# Mutating a minibinder against the transcriptional activator RhaR

The target was the bacterial L-rhamnose operon transcriptional activator RhaR.

Target sequence: MLRETLIYASLVKLMTRHGRTAPQADQPLSALRPLLLVKEFLDDFPQADVSLEELAQLAGLSPFHLVRTFQKQFGLPPHAYQIQARLRLAKTLLKQGVSISETAQECGFHDQSHLHRHFKKALGITPKQYARP

Starting binder: SAEALRRLIRILRERGPELTSDEILRIIDEFLRAEGYQAKRSLDGEVLFASKEGRGLAFAADNEEAFEATVRFFEEELRRQ

Co-folded model of the target and the binder:
Amino acid sequence: MLRETLIYASLVKLMTRHGRTAPQADQPLSALRPLLLVKEFLDDFPQADVSLEELAQLAGLSPFHLVRTFQKQFGLPPHAYQIQARLRLAKTLLKQGVSISETAQECGFHDQSHLHRHFKKALGITPKQYARP
Amino acid sequence: SAEALRRLIRILRERGPELTSDEILRIIDEFLRAEGYQAKRSLDGEVLFASKEGRGLAFAADNEEAFEATVRFFEEELRRQ
């Protein structure tokens, strides 16, 4: 199934070795930039429907390596991180009065039920309860 | 649109070798925003992220290989239309 090359047309491989700015002996800074790019993308566009393979391509890592190093660095794997970013956006939209249905759509959840499950799991209350003044 | 995409590709192919990576990314940013994408630079400014309706994109233009891959991406997009 090759229907989308989701589009990393740009060569992001340079990002792992772009850094003449990395400290000489320290691996953490040179290894950190690829992880930060994934984190920045997910923070800025949490609603994006991106696969692990596409995030791995952005980082210039294998999917397995991305999951392992991202979790080590940030405490959770990329997909779980994205869910948290979506929930942060959802909280903002709900407080602004955006409907629960529209909030789910704008945050990239499949539907209201998908938002509800993750929201209640993370915050302990439903989106409707949270949106109350 | 196909016309805007043809115009972008022409600009990149004809003027791109004279442009800095920052100028190239600004041209792409303007095109993507006109096509309805939200766009934002990475913190170090070297990558342009963009998204529309679930689609996620990332572009760099800081060397000839990255630039060529970027132009080929847009050429392939035009071919699909």

All structures and effects on binding described here were computed by a prediction model, not measured in a laboratory.

## Variant 1: A50N

Ala50, in the binder's second strand, lightly touched the target's Phe41 and Phe45. With asparagine there, the modelled interface deteriorated sharply. The binder could no longer be placed reliably, perhaps because a larger, polar amide was hard to accommodate beside two aromatic rings.

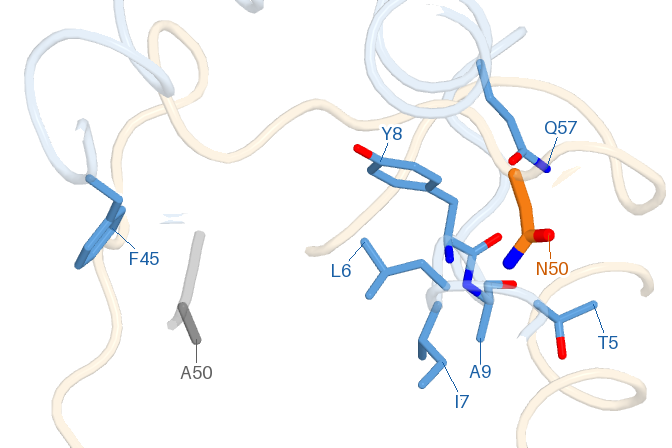
A50N, with the variant laid onto the earlier pose, showing the old side chain in gray, the new in orange and target residues including Ile7, Tyr8 and Phe45 in blue. Each close-up shows one of several predicted models, with close polar atoms joined by dashes; a bond that most other predictions lack is treated as absent in the text.

## Variant 2: D44F + L57R

The binder's loop residue Asp44 formed a salt bridge with the target's Arg33, while Leu57, in the third strand, grazed the target's Ile7 and Phe41. Replacing both caused a large deterioration and left the binding mode uncertain. Phenylalanine could not supply the salt bridge, and arginine brought charge to a hydrophobic position, so either might have been responsible.

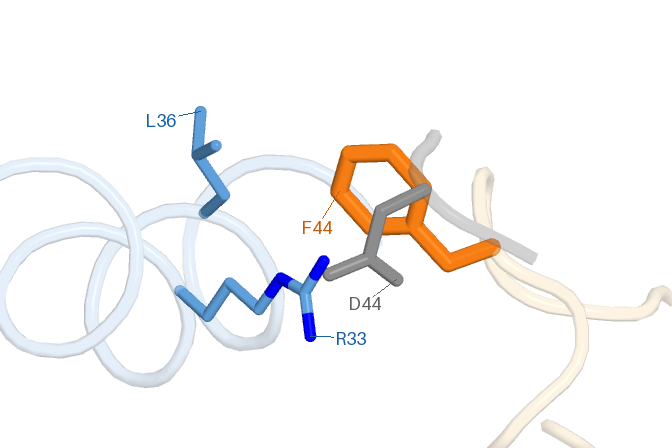
D44F with the target's Arg33 and Leu36.

## Variant 3: A66V

Ala66, in the binder's third helix, made slight contact with the target's Leu11. Valine left the modelled interface about as good as before. The binder moved and the larger side chain found no lasting partner, so the starting design was kept.

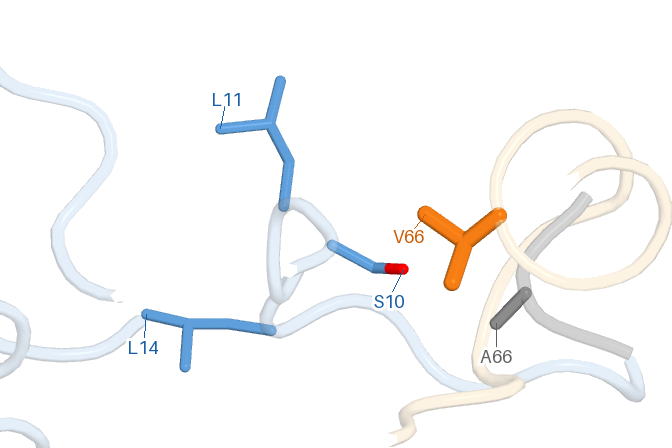
A66V with the target's Ser10, Leu11 and Leu14.

## Variant 4: S51Y

Ser51, in the binder's second strand, lay against the target's Phe45. The modelled interface improved with tyrosine, making this the best design so far. Tyr51 kept Phe45 and also reached the target's Gln47 and Ala48, its broad ring probably covering loop surface that serine was too small to reach. The binder also repositioned, and its Arg80 gained a salt bridge with the target's Glu4.

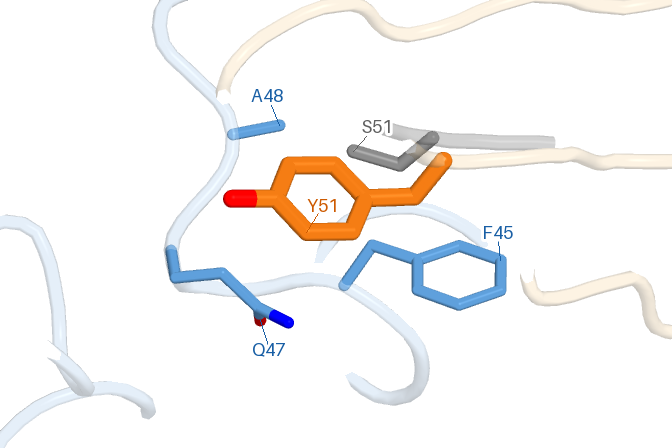
S51Y with the target's Phe45, Gln47 and Ala48.

## Variant 5: G54K + A66S

Gly54, in a binder loop, made a backbone-to-backbone hydrogen bond with the target's Asp49; Ala66 by now had no consistent target contact. Together the mutations improved the modelled interface and were carried forward. In the adjusted pose, Lys54 preserved the backbone bond and Ser66 brushed the target's Ser10. A positive charge near Asp49 might have helped, but no salt bridge appeared, and neither mutation was tested alone.

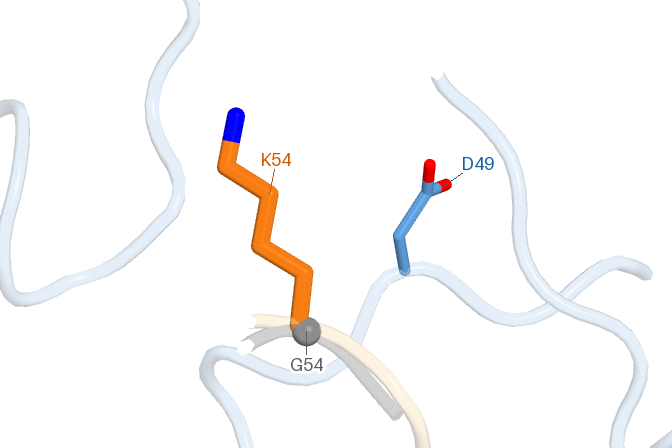
G54K with the target's Asp49.

## Variant 6: D62S + R72S

The binder's loop residue Asp62 just reached the target's Ser10, and Arg72, in the third helix, had no regular partner on the target. The two serines made no appreciable difference to the modelled interface and were not retained. Ser62 grazed the target's Val12 and Ser72 stayed uninvolved, suggesting that neither original charge mattered much.

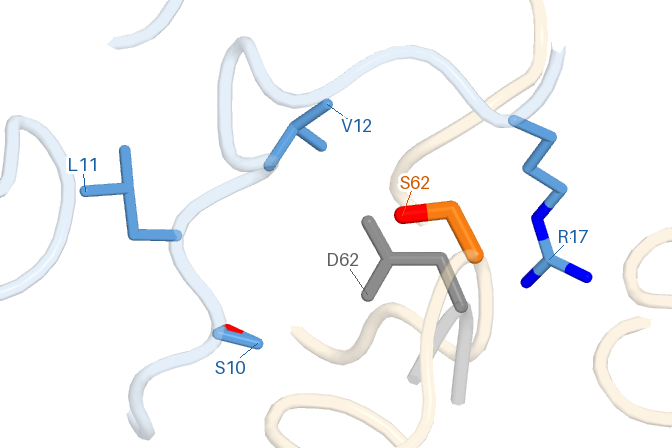
D62S with the target's Ser10, Leu11, Val12 and Arg17.

## Variant 7: F49L

From the binder's second strand, Phe49 nestled against the target's Glu40, Phe41, Phe45 and Leu58. On its replacement with leucine, the modelled interface deteriorated severely, and no dependable arrangement of the complex emerged. Hydrophobicity alone was apparently insufficient: this patch probably needed the size and flat face of an aromatic ring.

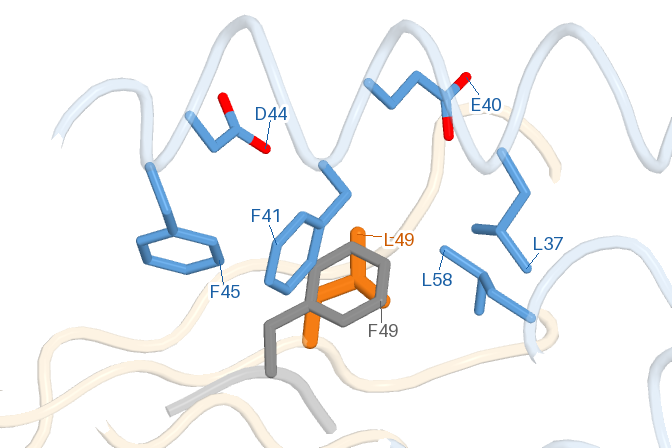
F49L with the target's Leu37, Glu40, Phe41, Asp44, Phe45 and Leu58.

## Variant 8: A39V + L43V + E46G

Ala39, in the binder's first strand, skimmed the target's Phe45. In the following loop, Leu43 rested on the target's Glu40 and hydrogen-bonded to it through the backbone, while Glu46 formed a salt bridge with the target's Arg33. The triple mutation improved the modelled interface and became the best design so far.

Both valines kept their predecessors' contacts, whereas Gly46 only brushed Arg33. As the binder resettled, its Lys40 gained contact with Phase-neighbouring Phe45 and lost a salt bridge with the target's Asp44. Valine favors extended backbones and glycine permits tight turns, so a better-fitting strand and loop may have outweighed the lost charge pairs. The individual contributions were not separated.

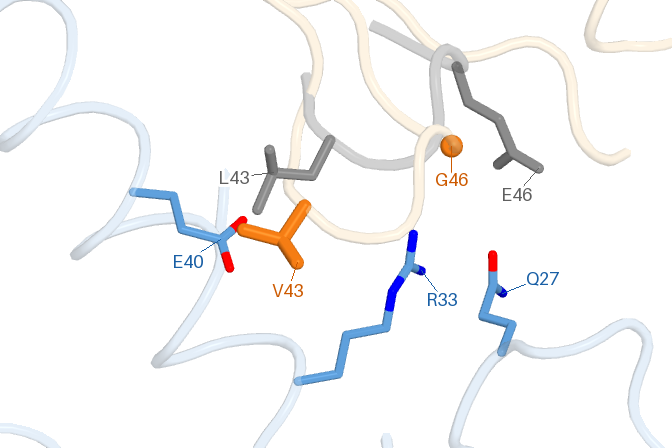
L43V + E46G with the target's Gln27, Arg33 and Glu40.

## Variant 9: D44E + L57V

The binder's Asp44 still paired with the target's Arg33, and its Leu57 lightly touched the target's Leu6 and Phe41. These chemically conservative mutations produced a large deterioration. Glu44 kept the salt bridge, and Val57 grazed the target's Ile7, Tyr8 and Phe41. In the altered pose, the binder's Phe73 met Ile7, but its Phe49 lost contact with the target's Leu37. Either the longer acid or the shorter hydrophobe could have disturbed the fit around Phe49.

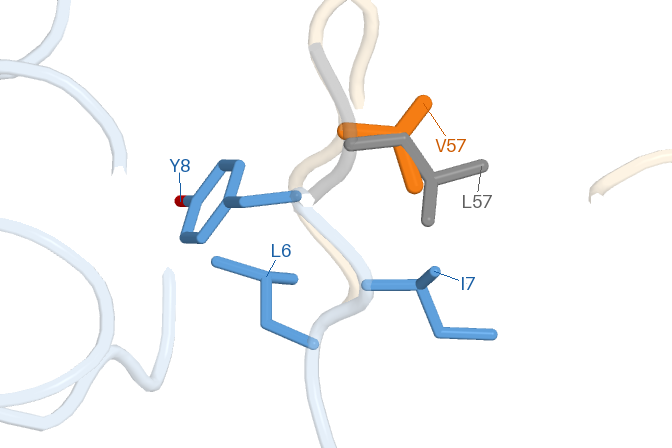
L57V with the target's Leu6, Ile7 and Tyr8.

## Variant 10: S66D + R80I

Neither Ser66 nor Arg80, both in the binder's third helix, held a persistent target contact at this stage. The modelled interface deteriorated when both were replaced. The binder shifted and Asp66 gained a hydrogen bond to the target's Ser10, while Ile80 found no partner. The contacts did not explain the loss, but a new hydrogen bond was evidently no guarantee of improvement.

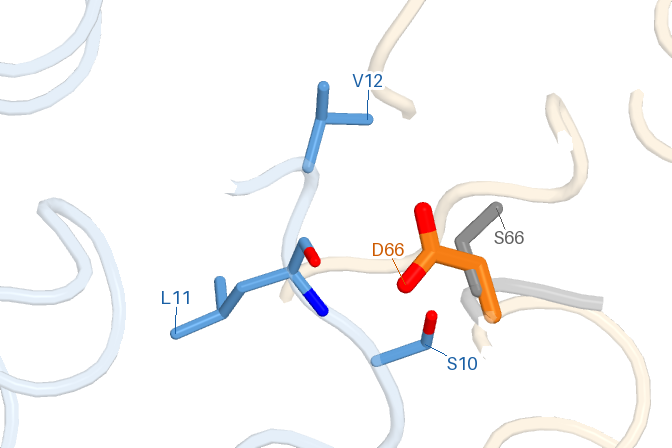
S66D with the target's Ser10, Leu11 and Val12.

## Variant 11: R72S

The binder's Arg72, still without a stable target contact, was now mutated alone. The modelled interface was essentially unchanged in quality, and the mutation was not kept. Despite some movement of the binder, Ser72 also stayed clear of the target, consistent with a position outside the interface.

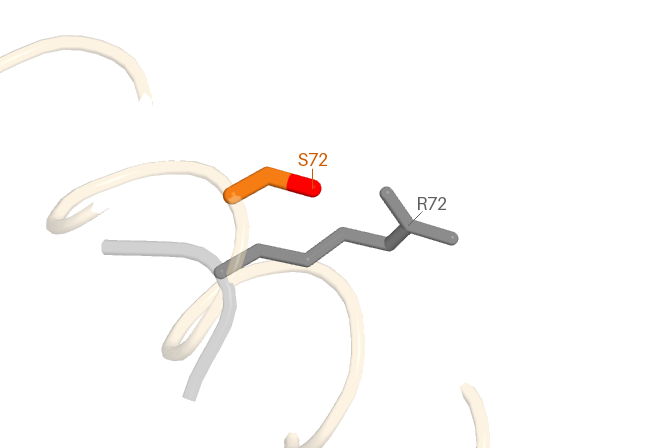
R72S, with no target residue close enough to be drawn.

## Variant 12: K40M

Lys40, in the binder's first strand, lay along the target's Asp44 and Phe45. Methionine brought a steep deterioration of the modelled interface. It touched the same residues in a displaced pose, so the contacts alone offered no explanation. Lysine's positive charge may have complemented the target's nearby acidic side chains even without a persistent salt bridge.

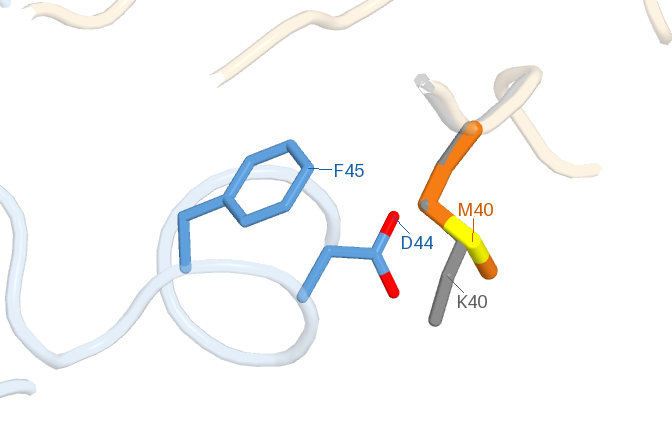
K40M with the target's Asp44 and Phe45.

## Variant 13: D29E + D62S

Asp29, in the binder's second helix, had no lasting contact with the target, and Asp62 now grazed the target's Leu14. The modelled interface neither improved nor deteriorated appreciably, so the pair was dropped. Glu29 remained uninvolved, while Ser62 brushed the target's Thr5, Leu6 and Ile7 in a changed pose. Such variable partners suggested that position 62 was only loosely engaged.

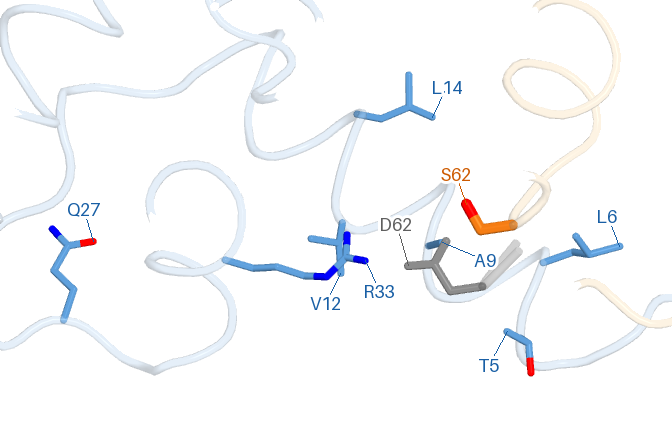
D62S with target residues including Thr5, Leu6, Val12 and Leu14.

## Variant 14: E77L

Glu77, in the binder's third helix, did not consistently reach the target. With leucine the modelled interface held about level, and the best design so far stood. The binder moved, but Leu77 gained no regular partner, so its hydrophobic surface probably went unused.

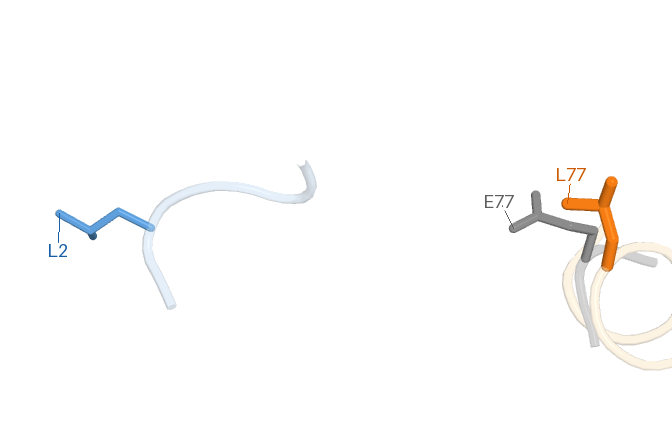
E77L with the target's Leu2.

## Variant 15: L57I

The binder's Leu57, in light contact with the target's Leu6 and Phe41, was exchanged for its isomer. The modelled interface deteriorated. The binder reoriented, and Ile57 retained only a slight touch on Phe41. Branching next to the backbone may have fitted poorly here, which would also agree with the deterioration of the variant containing Val57.

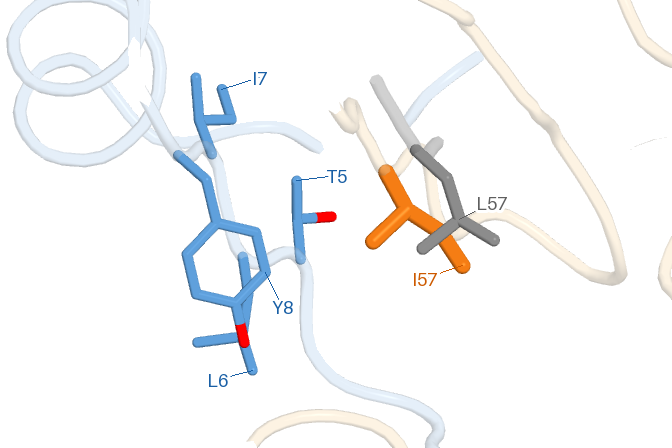
L57I with the target's Thr5, Leu6, Ile7 and Tyr8.

## Variant 16: A2S + E77L

Ala2, in the binder's first helix, and Glu77 both lacked sustained target contacts. Mutating them together had little effect on the modelled interface, and neither change was adopted. Ser2 and Leu77 likewise stayed out of contact, which probably accounted for the neutral result.

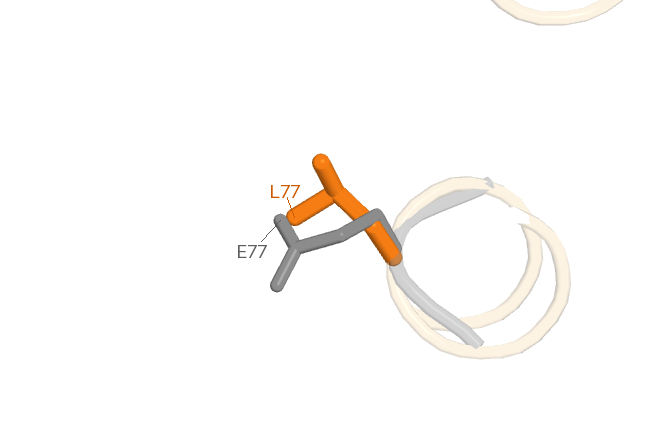
E77L, with the old binder laid onto the new pose and no target residue close enough to be drawn.

## The final design and what RhaR wants from a binder

The best design overall was variant 8, which carried A39V + L43V + E46G + S51Y + G54K + A66S. Its modelled interface was greatly improved over the start and was predicted with confidence.

Final binder: SAEALRRLIRILRERGPELTSDEILRIIDEFLRAEGYQVKRSVDGGVLFAYKEKRGLAFAADNEESFEATVRFFEEELRRQ

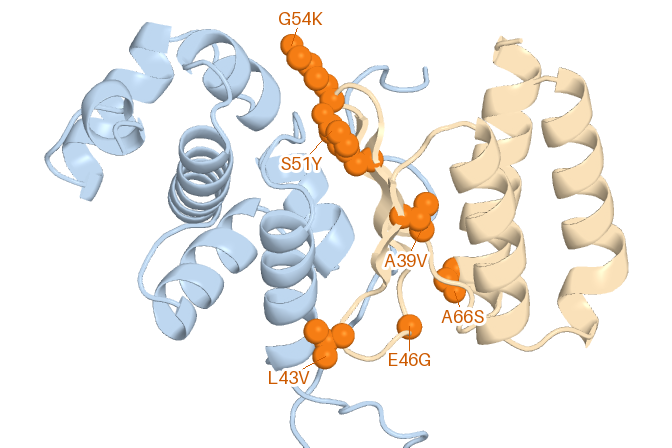
The whole final complex, with the target pale blue, the binder pale orange and side chains that differ from the start as orange spheres.

The predictions favored aromatic side chains on the binder's second strand. Phe49 covered the target's Leu37, Glu40, Phe41, Phe45 and Leu58, and Tyr51 extended that coverage from Phe45 to Gln47 and Ala48. Around them, the binder's Gln38 also lay against Phe45, Val47 against Leu37 and Phe73 against Tyr8, although these positions were never varied.

At the edges, the predictions favored lysine at binder position 40, beside the target's Asp44 and Phe45. Backbone hydrogen bonds ran from the binder's Val43 to the target's Glu40 and from its Lys54 to the target's Asp49, and both had survived a change of side chain. The binder's Asp44 paired with the target's Arg33 and seemed worth keeping, though it was only ever mutated together with Leu57. The salt bridge from the binder's Glu46 was dispensable in the combination tested.

Even light contacts could be selective, as the predictions favored small alanine at binder position 50 and leucine at 57. The changes to avoid were leucine at 49, asparagine at 50, methionine at 40 and isoleucine at 57, along with the pairs D44F + L57R, D44E + L57V and S66D + R80I. The mutations tried at binder positions 2, 29, 62, 72 and 77 made little difference to predicted binding.